Tuning a minibinder against a Clostridium guanylyltransferase

The starting design is a 63-residue minibinder that lays two helices across its target, a probable molybdenum cofactor guanylyltransferase from Clostridium. All structures and binding outcomes here are computed predictions, not measurements.

Target sequence: MEISALVLVGGKSRRMNGNNKAFLKFENKSFIEKITDQLTEFHNIYISVDDKEKYKNLNFVLLEDICKDIGPMGGIYSALKAIDEKYIFVTACDMPKITKEFAQFICNSITEDIQCVVTQDEEGRIYPLAGVYSKDIIYIIEEMIKQKDYKLLNLIKRAKSKIISLSDTKFNKNILDNINNLEQYDKLEIKK

Starting design: SVKHNRRLRKARIRELHRIAREIQAIQRRDGGLSPADQAEYDRAQDEAVELLDYNARYGGQDQ

Here is the predicted structure of the unmutated complex.
């Protein structure tokens, strides 16, 4: 199945205590390196950035948003419009534990007519930035932009989505842990 | 021009990605890139980014 991967790096929460999250270290690699190492089997890997110049020393293809200030939906929108593949696998740089096996599971869950595959935990939390999105949602995103609705949960509700309960899988939700503050980062280093 | 022809633009993007992947393999093998390889990667990346940006902004108009 020909699918590319998109790693979201830019946006308001890209920093933690003045540091760029993408370059924080975990097990002797940056978050971005840890994540992209898990995505090497995808057709292409793209990095969604707010400013290409800040990331030009990364040896990956960088995409800037064509529609600014609409949150992560902007990165997804720009990538779907830019690339030729029907689907992209989307993840964020603040989930450094994501694995190749999880990404492959999500991509293998695509069936004909499904526009989005995401997961939820046992409490009903949906993880929009660990899922696959179809080019077929571009028109939905454009309608949402006209309505000034930038919430990914609303995109998932409007799209023909498959929402997989993690409790029905072999995957532990800790692979989708977001690292957003120093305490969470310190716990990551202790667990090694 | 390559940028303004959809078929040629897509083919060029594929070629640029192939070049980039080859150089990334060298980086993984050697733990870094020579200045010449880094320059080649930067040129390929810059062109790919320009063509992909054109796709995102105008690709539906040149069908």
């Amino acid at each position: 199945m020909e699918i590319s991967a998109l790693v979201l790096v830019g946006g308001k929460s890209r920093r933690m205590n003045g540091n760029n999250k993408a370059f924080l270290k975990f097990e002797n690699k940056s978050f971005i390196e840890k994540i992209t190492d898990q995505l090497t089997e995808f057709h292409n890997i793209y990095i969604s950035v707010d400013d290409k110049e800040k990331y030009k020393n990364l040896n990956f293809v960088l995409l800037e948003d064509i529609c600014k200030d609409i949150g992560p939906m902007g990165g997804i929108y720009s990538a779907l419009k830019a690339i030729d593949e029907k689907y992209i696998f989307v993840t964020a740089c603040d989930m450094p534990k994501i694995t190749k096996e999880f990404a492959q599971f999500i991509c293998n869950s695509i069936t004909e007519d499904i526009q989005c595959v995401v997961t939820q935990d046992e409490e009903g939390r949906i993880y929009p930035l660990a899922g696959v999105y179809s080019k077929d949602i571009i028109y939905i995103i454009e309608e949402m932009i006209k309505q000034k609705d930038y919430k990914l949960l609303n995109l998932i509700k409007r799209a023909k989505s498959k929402i997989i309960s993690l409790s029905d899988t072999k995957f532990n939700k800790n692979i989708l842990d977001n690292i957003n503050n120093l305490e969470q980062y310190d716990k990551l280093e202790i667990k090694k | 021009s390559v940028k303004h022809n959809r078929r040629l633009r897509k083919a060029r993007i594929r070629e640029l990605h192939r070049i980039a992947r080859e150089i990334q393999a060298i980086q993984r093998r050697d733990g870094g890139l020579s200045p010449a390889d880094q320059a080649e990667y930067d040129r390929a990346q810059d062109e790919a980014v320009e063509l992909l940006d054109y796709n995102a902004r105008y690709g539906g108009q040149d069908q």

The binder's first helix runs from target Asp84, past the strand residues Asn44 and Tyr46, to a loop at Asn59. Its second helix returns from that loop toward target Leu63, Ile66 and Ala82. Each round mutates the running best and is compared with it.

1. What does p.Tyr41Phe do in the second helix, where Tyr41 rests on target Asn59 and hydrogen-bonds to the backbone of Asn59 and Phe60? Prediction: The mutation is predicted to be strongly beneficial and joins the running best. Phe41 lies against both target residues. Its ring probably settles onto the loop more easily without a hydroxyl to accommodate.

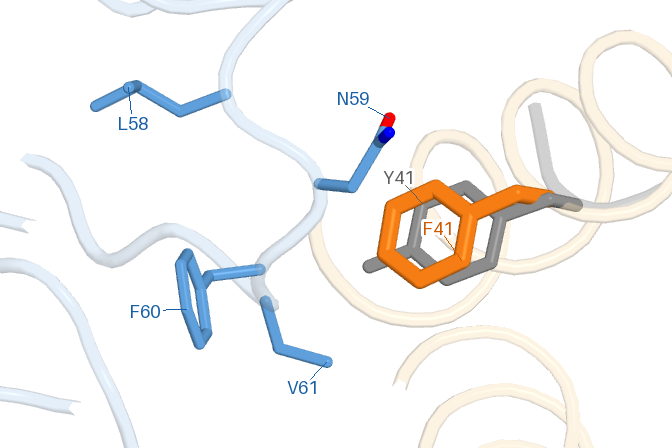
The p.Tyr41Phe site, with the old side chain in gray, the new one in orange and target residues Leu58 to Val61 in blue. Each close-up shows one of several predicted models, with close polar atoms joined by dashes; the text follows the consensus of the predictions, so the two can differ.

2. How do p.Phe41Gly and p.Asn55Met fare together? Binder Phe41 covers target Asn59 and Phe60, while Asn55, farther along the helix, touches target Ala82 and hydrogen-bonds to its backbone. Prediction: The pair scores below the running best. Gly41 has no lasting contact, and Met55 meets Ala82 without the hydrogen bond. Either loss could be responsible.

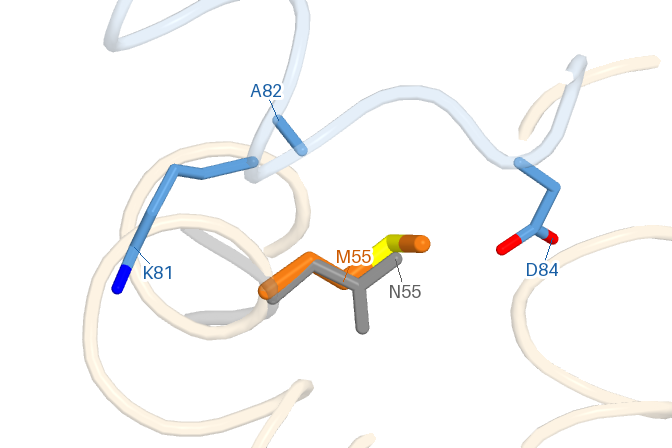
Mutation p.Asn55Met beside target Lys81, Ala82 and Asp84.

3. What follows from p.Gln38Leu, given that Gln38, in the second helix, hydrogen-bonds to target Asn59? Prediction: The variant is a poorer predicted binder. Leu38 makes no consistent contact, and although binder Ile23 and Gln24 now lean on Asn59, they apparently cannot make up for the missing polar link.

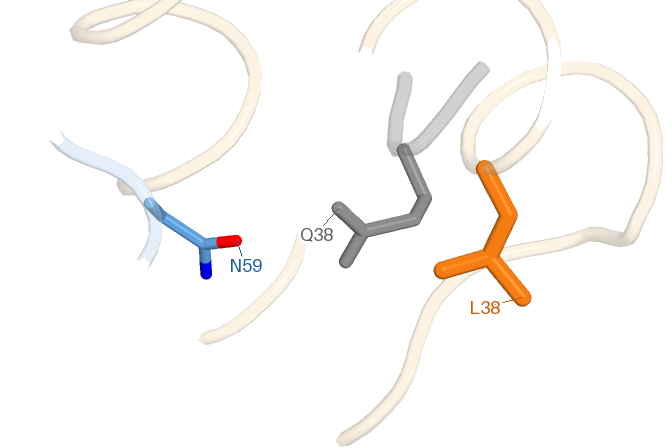
Mutation p.Gln38Leu shown with target Asn59.

4. Late in the second helix, Arg57 lies against target Ile66. What is the effect of p.Arg57Leu? Prediction: It is predicted to destabilize the complex severely. Leu57 still touches Ile66, so local contacts do not explain the drop. The lost charge may matter, as may changes elsewhere, including a broken salt bridge between binder Lys10 and target Asp84.

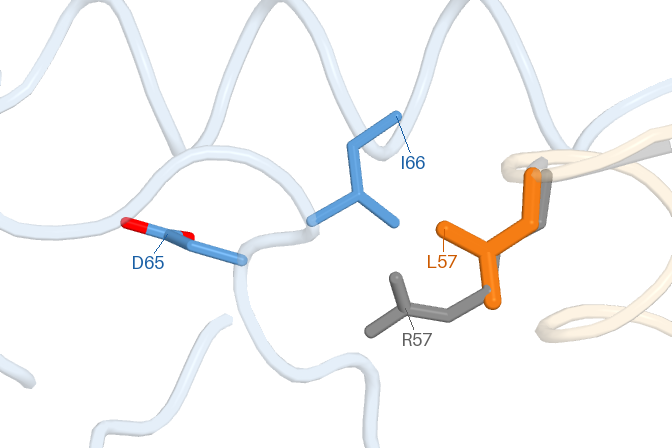
Target Asp65 and Ile66 alongside p.Arg57Leu.

5. In the first helix, Gln24 hydrogen-bonds to the backbone of target Asn59 and touches Phe60. How does p.Gln24Leu compare? Prediction: It scores far below the running best. Leu24 rests on Asn59, but a hydrocarbon side chain cannot hydrogen-bond, which suggests that the loop needs a polar partner here.

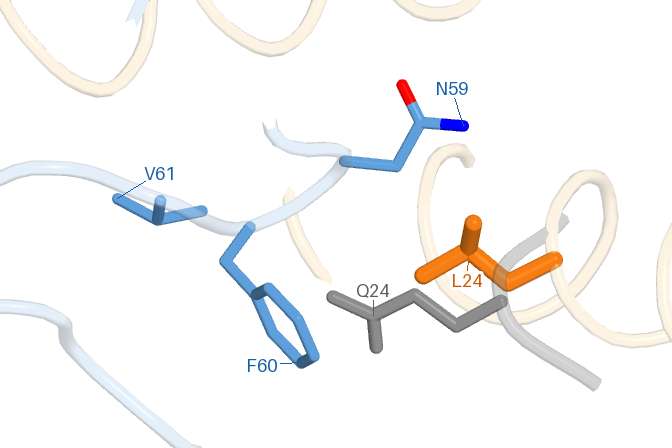
Mutation p.Gln24Leu near target Asn59, Phe60 and Val61.

6. What about p.His17Phe, where the first helix's His17 sits on target Asn44 and Tyr46 and hydrogen-bonds to the latter? Prediction: This is a much poorer predicted binder. Phe17 keeps both neighbors and adds target Val61, but loses the hydrogen bond. The larger, nonpolar ring may fit this partly polar surface badly.

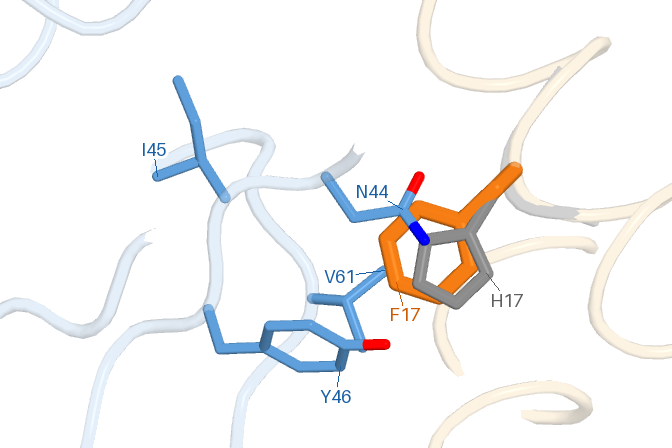
Mutation p.His17Phe among target Asn44, Tyr46 and Val61.

7. Midway along the second helix, Gln45 touches target Leu62 and hydrogen-bonds to the backbone of Leu58 and Phe60. What does p.Gln45Arg bring? Prediction: It is predicted to be advantageous and is carried forward. Arg45 keeps those bonds, adds one to the backbone of target Lys56 and lies against Val61. Arginine's length and hydrogen-bond donors likely suit the loop's carbonyl oxygens.

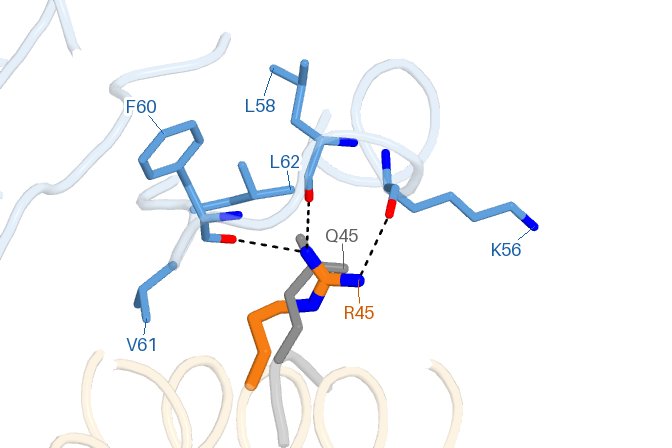
Mutation p.Gln45Arg with target Lys56, Leu58, Phe60 and Val61.

8. What happens with p.Asn55Tyr and p.Arg57Ile, when binder Asn55 bonds to the backbone of target Ala82 and binder Arg57 meets target Ile66? Prediction: The pair is predicted to be highly damaging. The binder cannot be placed reliably, so its new contacts are unknown. A bulky ring at 55 or a branched, uncharged residue at 57 could be at fault.

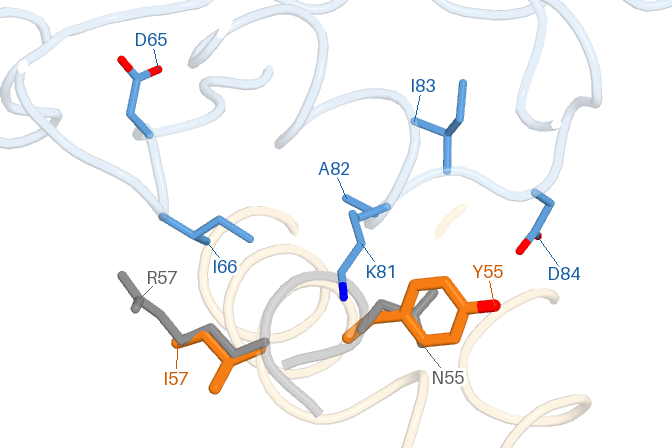
Mutations p.Asn55Tyr and p.Arg57Ile near target Ile66, Lys81 and Ala82.

9. Binder Arg28, in the first helix, touches target Thr40, while Ala56, in the second, nestles among target Ile66, Lys81 and Ala82. Where do p.Arg28Tyr and p.Ala56Met lead? Prediction: The variant scores below the running best. Tyr28 only grazes target Asp37, and Met56 trades Lys81 for target Leu63 and Ser78. Losing Thr40 or crowding the alanine's site may outweigh that wider reach.

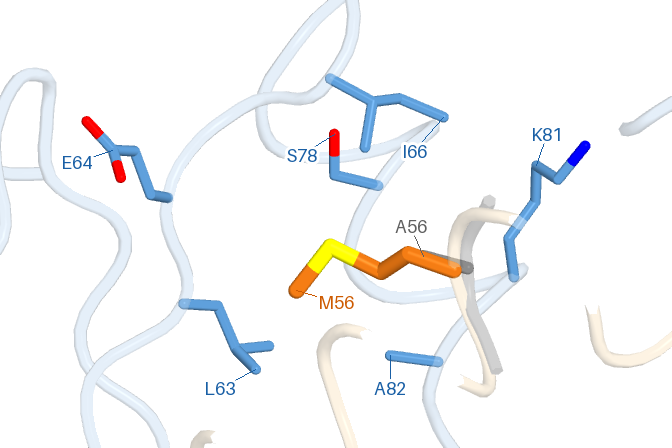
Mutation p.Ala56Met amid target Leu63, Ile66, Ser78 and Ala82.

10. How does the design respond to p.Phe41Ser with p.Leu52Met? In the second helix, Phe41 lies on target Asn59 and Phe60, and Leu52 on target Leu63 and Ala82. Prediction: The combination is predicted to be strongly deleterious. Ser41 hydrogen-bonds to Asn59, and Met52 adds target Tyr46 and Ile83. The missing ring is a plausible cause, though neither mutation is tested alone.

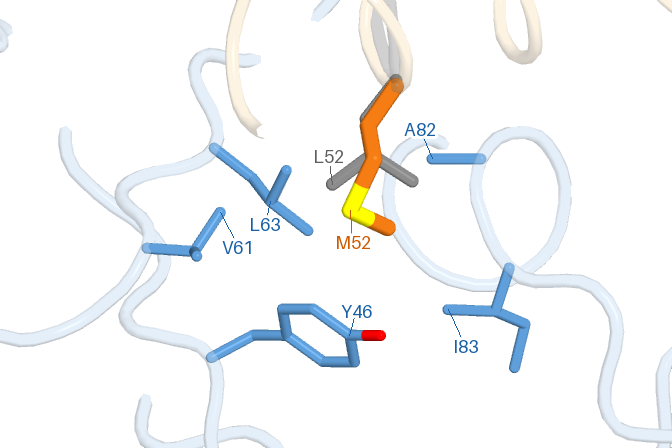
Mutation p.Leu52Met with target Tyr46, Leu63, Ala82 and Ile83.

11. What if p.Phe41Val puts a smaller hydrophobic group where the ring meets target Asn59 and Phe60? Prediction: The result is a far poorer predicted binder. Val41 reaches only Asn59, and binder Arg45 loses its bond to the Phe60 backbone. Shape probably matters beyond size, since the glycine variant of round 2 suffers less, albeit in a different background.

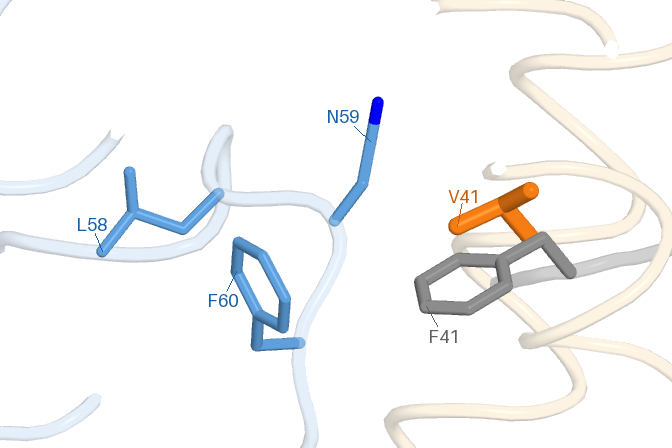
Target Leu58, Asn59 and Phe60 around p.Phe41Val.

12. Binder Arg45 bonds to the target backbone at Lys56, Leu58 and Phe60, and Val49, one helical turn on, touches target Val61 and Leu62. What comes of p.Arg45Asp with p.Val49Phe? Prediction: They are predicted to destabilize the complex greatly, and no dependable arrangement emerges. Aspartate cannot donate arginine's hydrogen bonds, a likely cost, and Phe49 may also crowd the target strand.

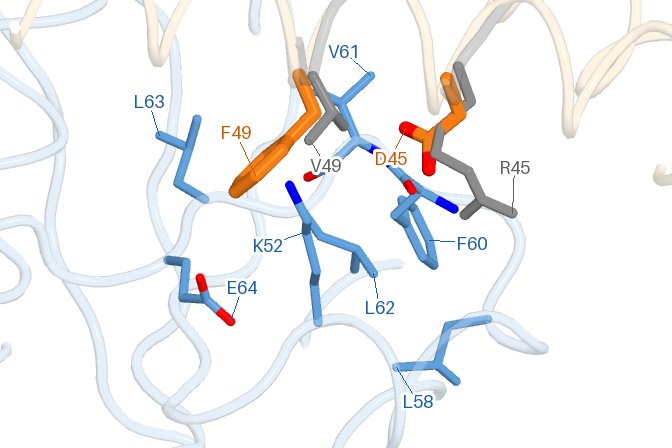
Mutations p.Arg45Asp and p.Val49Phe, overlaid on the earlier design's pose, with target Leu58, Phe60, Val61 and Leu62.

13. What does p.Gln38Asn do to the design, shortening the amide side chain that hydrogen-bonds to target Asn59? Prediction: It is predicted to be deleterious. Asn38 merely brushes Asn59. Together with round 3, this suggests that the position needs both a polar tip and enough length to deliver it.

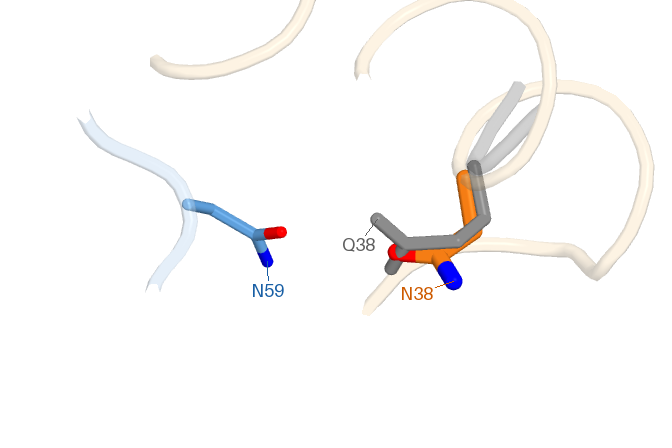
Mutation p.Gln38Asn and target Asn59.

14. How does p.Phe41Glu fare, placing a carboxylate where the ring contacts target Asn59 and Phe60? Prediction: It scores far below the running best, and the binder's placement is uncertain. A negative charge is probably costly to bury near the loop's backbone oxygens.

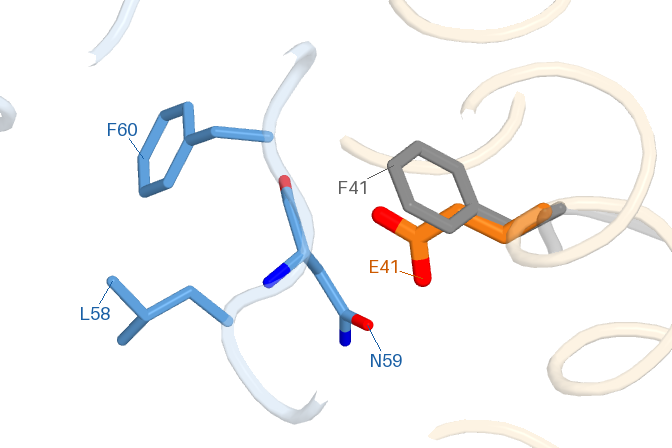
Mutation p.Phe41Glu, superimposed on the earlier design's pose, beside target Leu58, Asn59 and Phe60.

15. Binder Gln24 bonds to the target backbone at Asn59, and binder Arg45 does so at Lys56, Leu58 and Phe60. What do p.Gln24Val and p.Arg45Trp yield? Prediction: The pair is predicted to be very damaging, leaving no trustworthy geometry to inspect. Valine's side chain has no donor and tryptophan's is poorly equipped to mimic arginine, so the loop presumably loses hydrogen bonds.

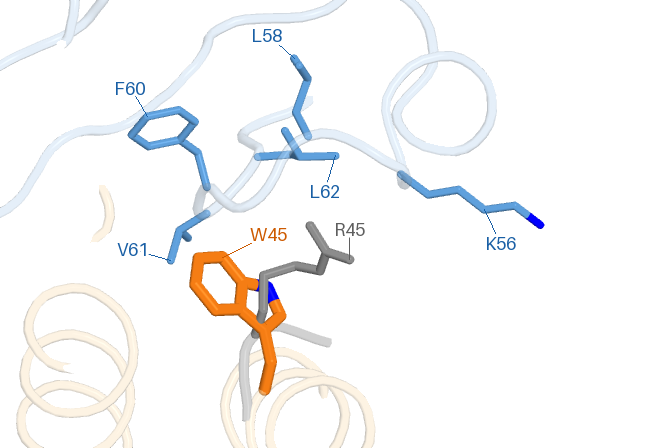
Mutation p.Arg45Trp, set on the earlier design's pose, with target Lys56, Leu58 and Phe60.

16. In the first helix, His17 touches target Asn44 and hydrogen-bonds to Tyr46, while binder Ala20 has no regular partner. What results from p.His17Leu with p.Ala20Ile? Prediction: This better predicted binder becomes the running best. Leu17 keeps Asn44, Ile20 reaches target Val61, and binder Arg14 gains a salt bridge to target Asp84. The new contacts may repay the lost hydrogen bond, but neither mutation can be credited alone.

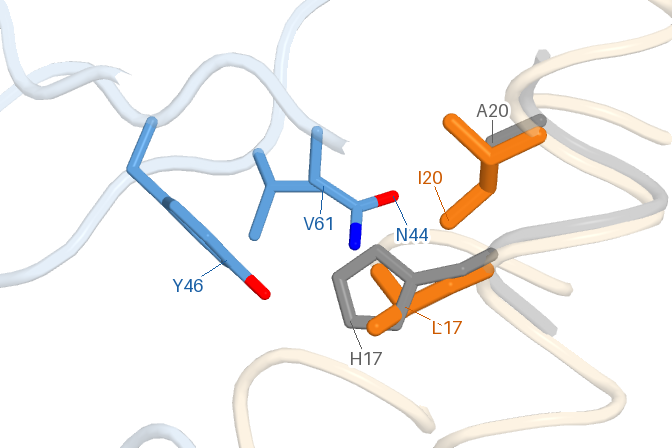
Mutations p.His17Leu and p.Ala20Ile facing target Asn44, Tyr46 and Val61.

17. With Leu17 and Ile20 in the binder, what does p.Phe41Glu do where the ring rests on target Asn59 and Phe60? Prediction: It is again predicted to be severely deleterious. Glu41 scarcely reaches Asn59, binder Gln24 and Gln27 lose their hydrogen bonds to that residue, and Ile20 leaves target Val61. The ring thus seems to help seat the first helix too.

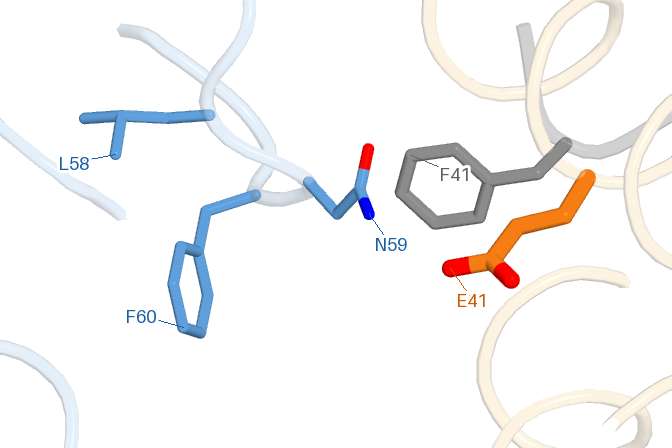
Mutation p.Phe41Glu next to target Leu58, Asn59 and Phe60.

The best design overall comes from round 16. It carries p.His17Leu, p.Ala20Ile, p.Tyr41Phe and p.Gln45Arg, and is a far better predicted binder than the start.

Final design: SVKHNRRLRKARIRELLRIIREIQAIQRRDGGLSPADQAEFDRARDEAVELLDYNARYGGQDQ

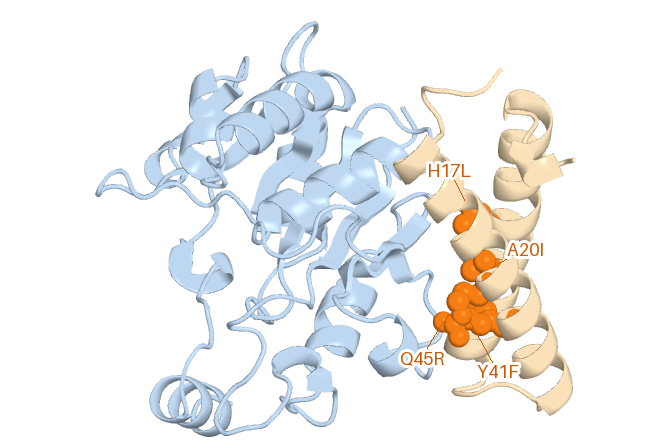
The whole final complex, with the target in pale blue, the binder in pale orange and the side chains that differ from the start as orange spheres.

The predictions favor a binder that holds the target's Lys56 to Phe60 loop with both nonpolar packing and hydrogen bonds. On the binder, that means phenylalanine at 41, arginine at 45 to reach the loop backbone, and long amides at 24 and 38 around target Asn59, joined by the untested Gln27. Beside the loop, they favor aliphatic side chains at binder positions 17 and 20, taken as a pair. At the other end, they favor keeping binder Leu52, Asn55, a small Ala56 and Arg57 against target Leu63, Ile66 and Ala82, though only position 57 is varied alone.

The predictions disfavor small or acidic residues at binder position 41, hydrophobic replacements at 24, 38 or 57, a shorter amide at 38 and phenylalanine at 17. Extra nonpolar contact is no guarantee of a better predicted binder, especially when it costs a hydrogen bond to the target's loop.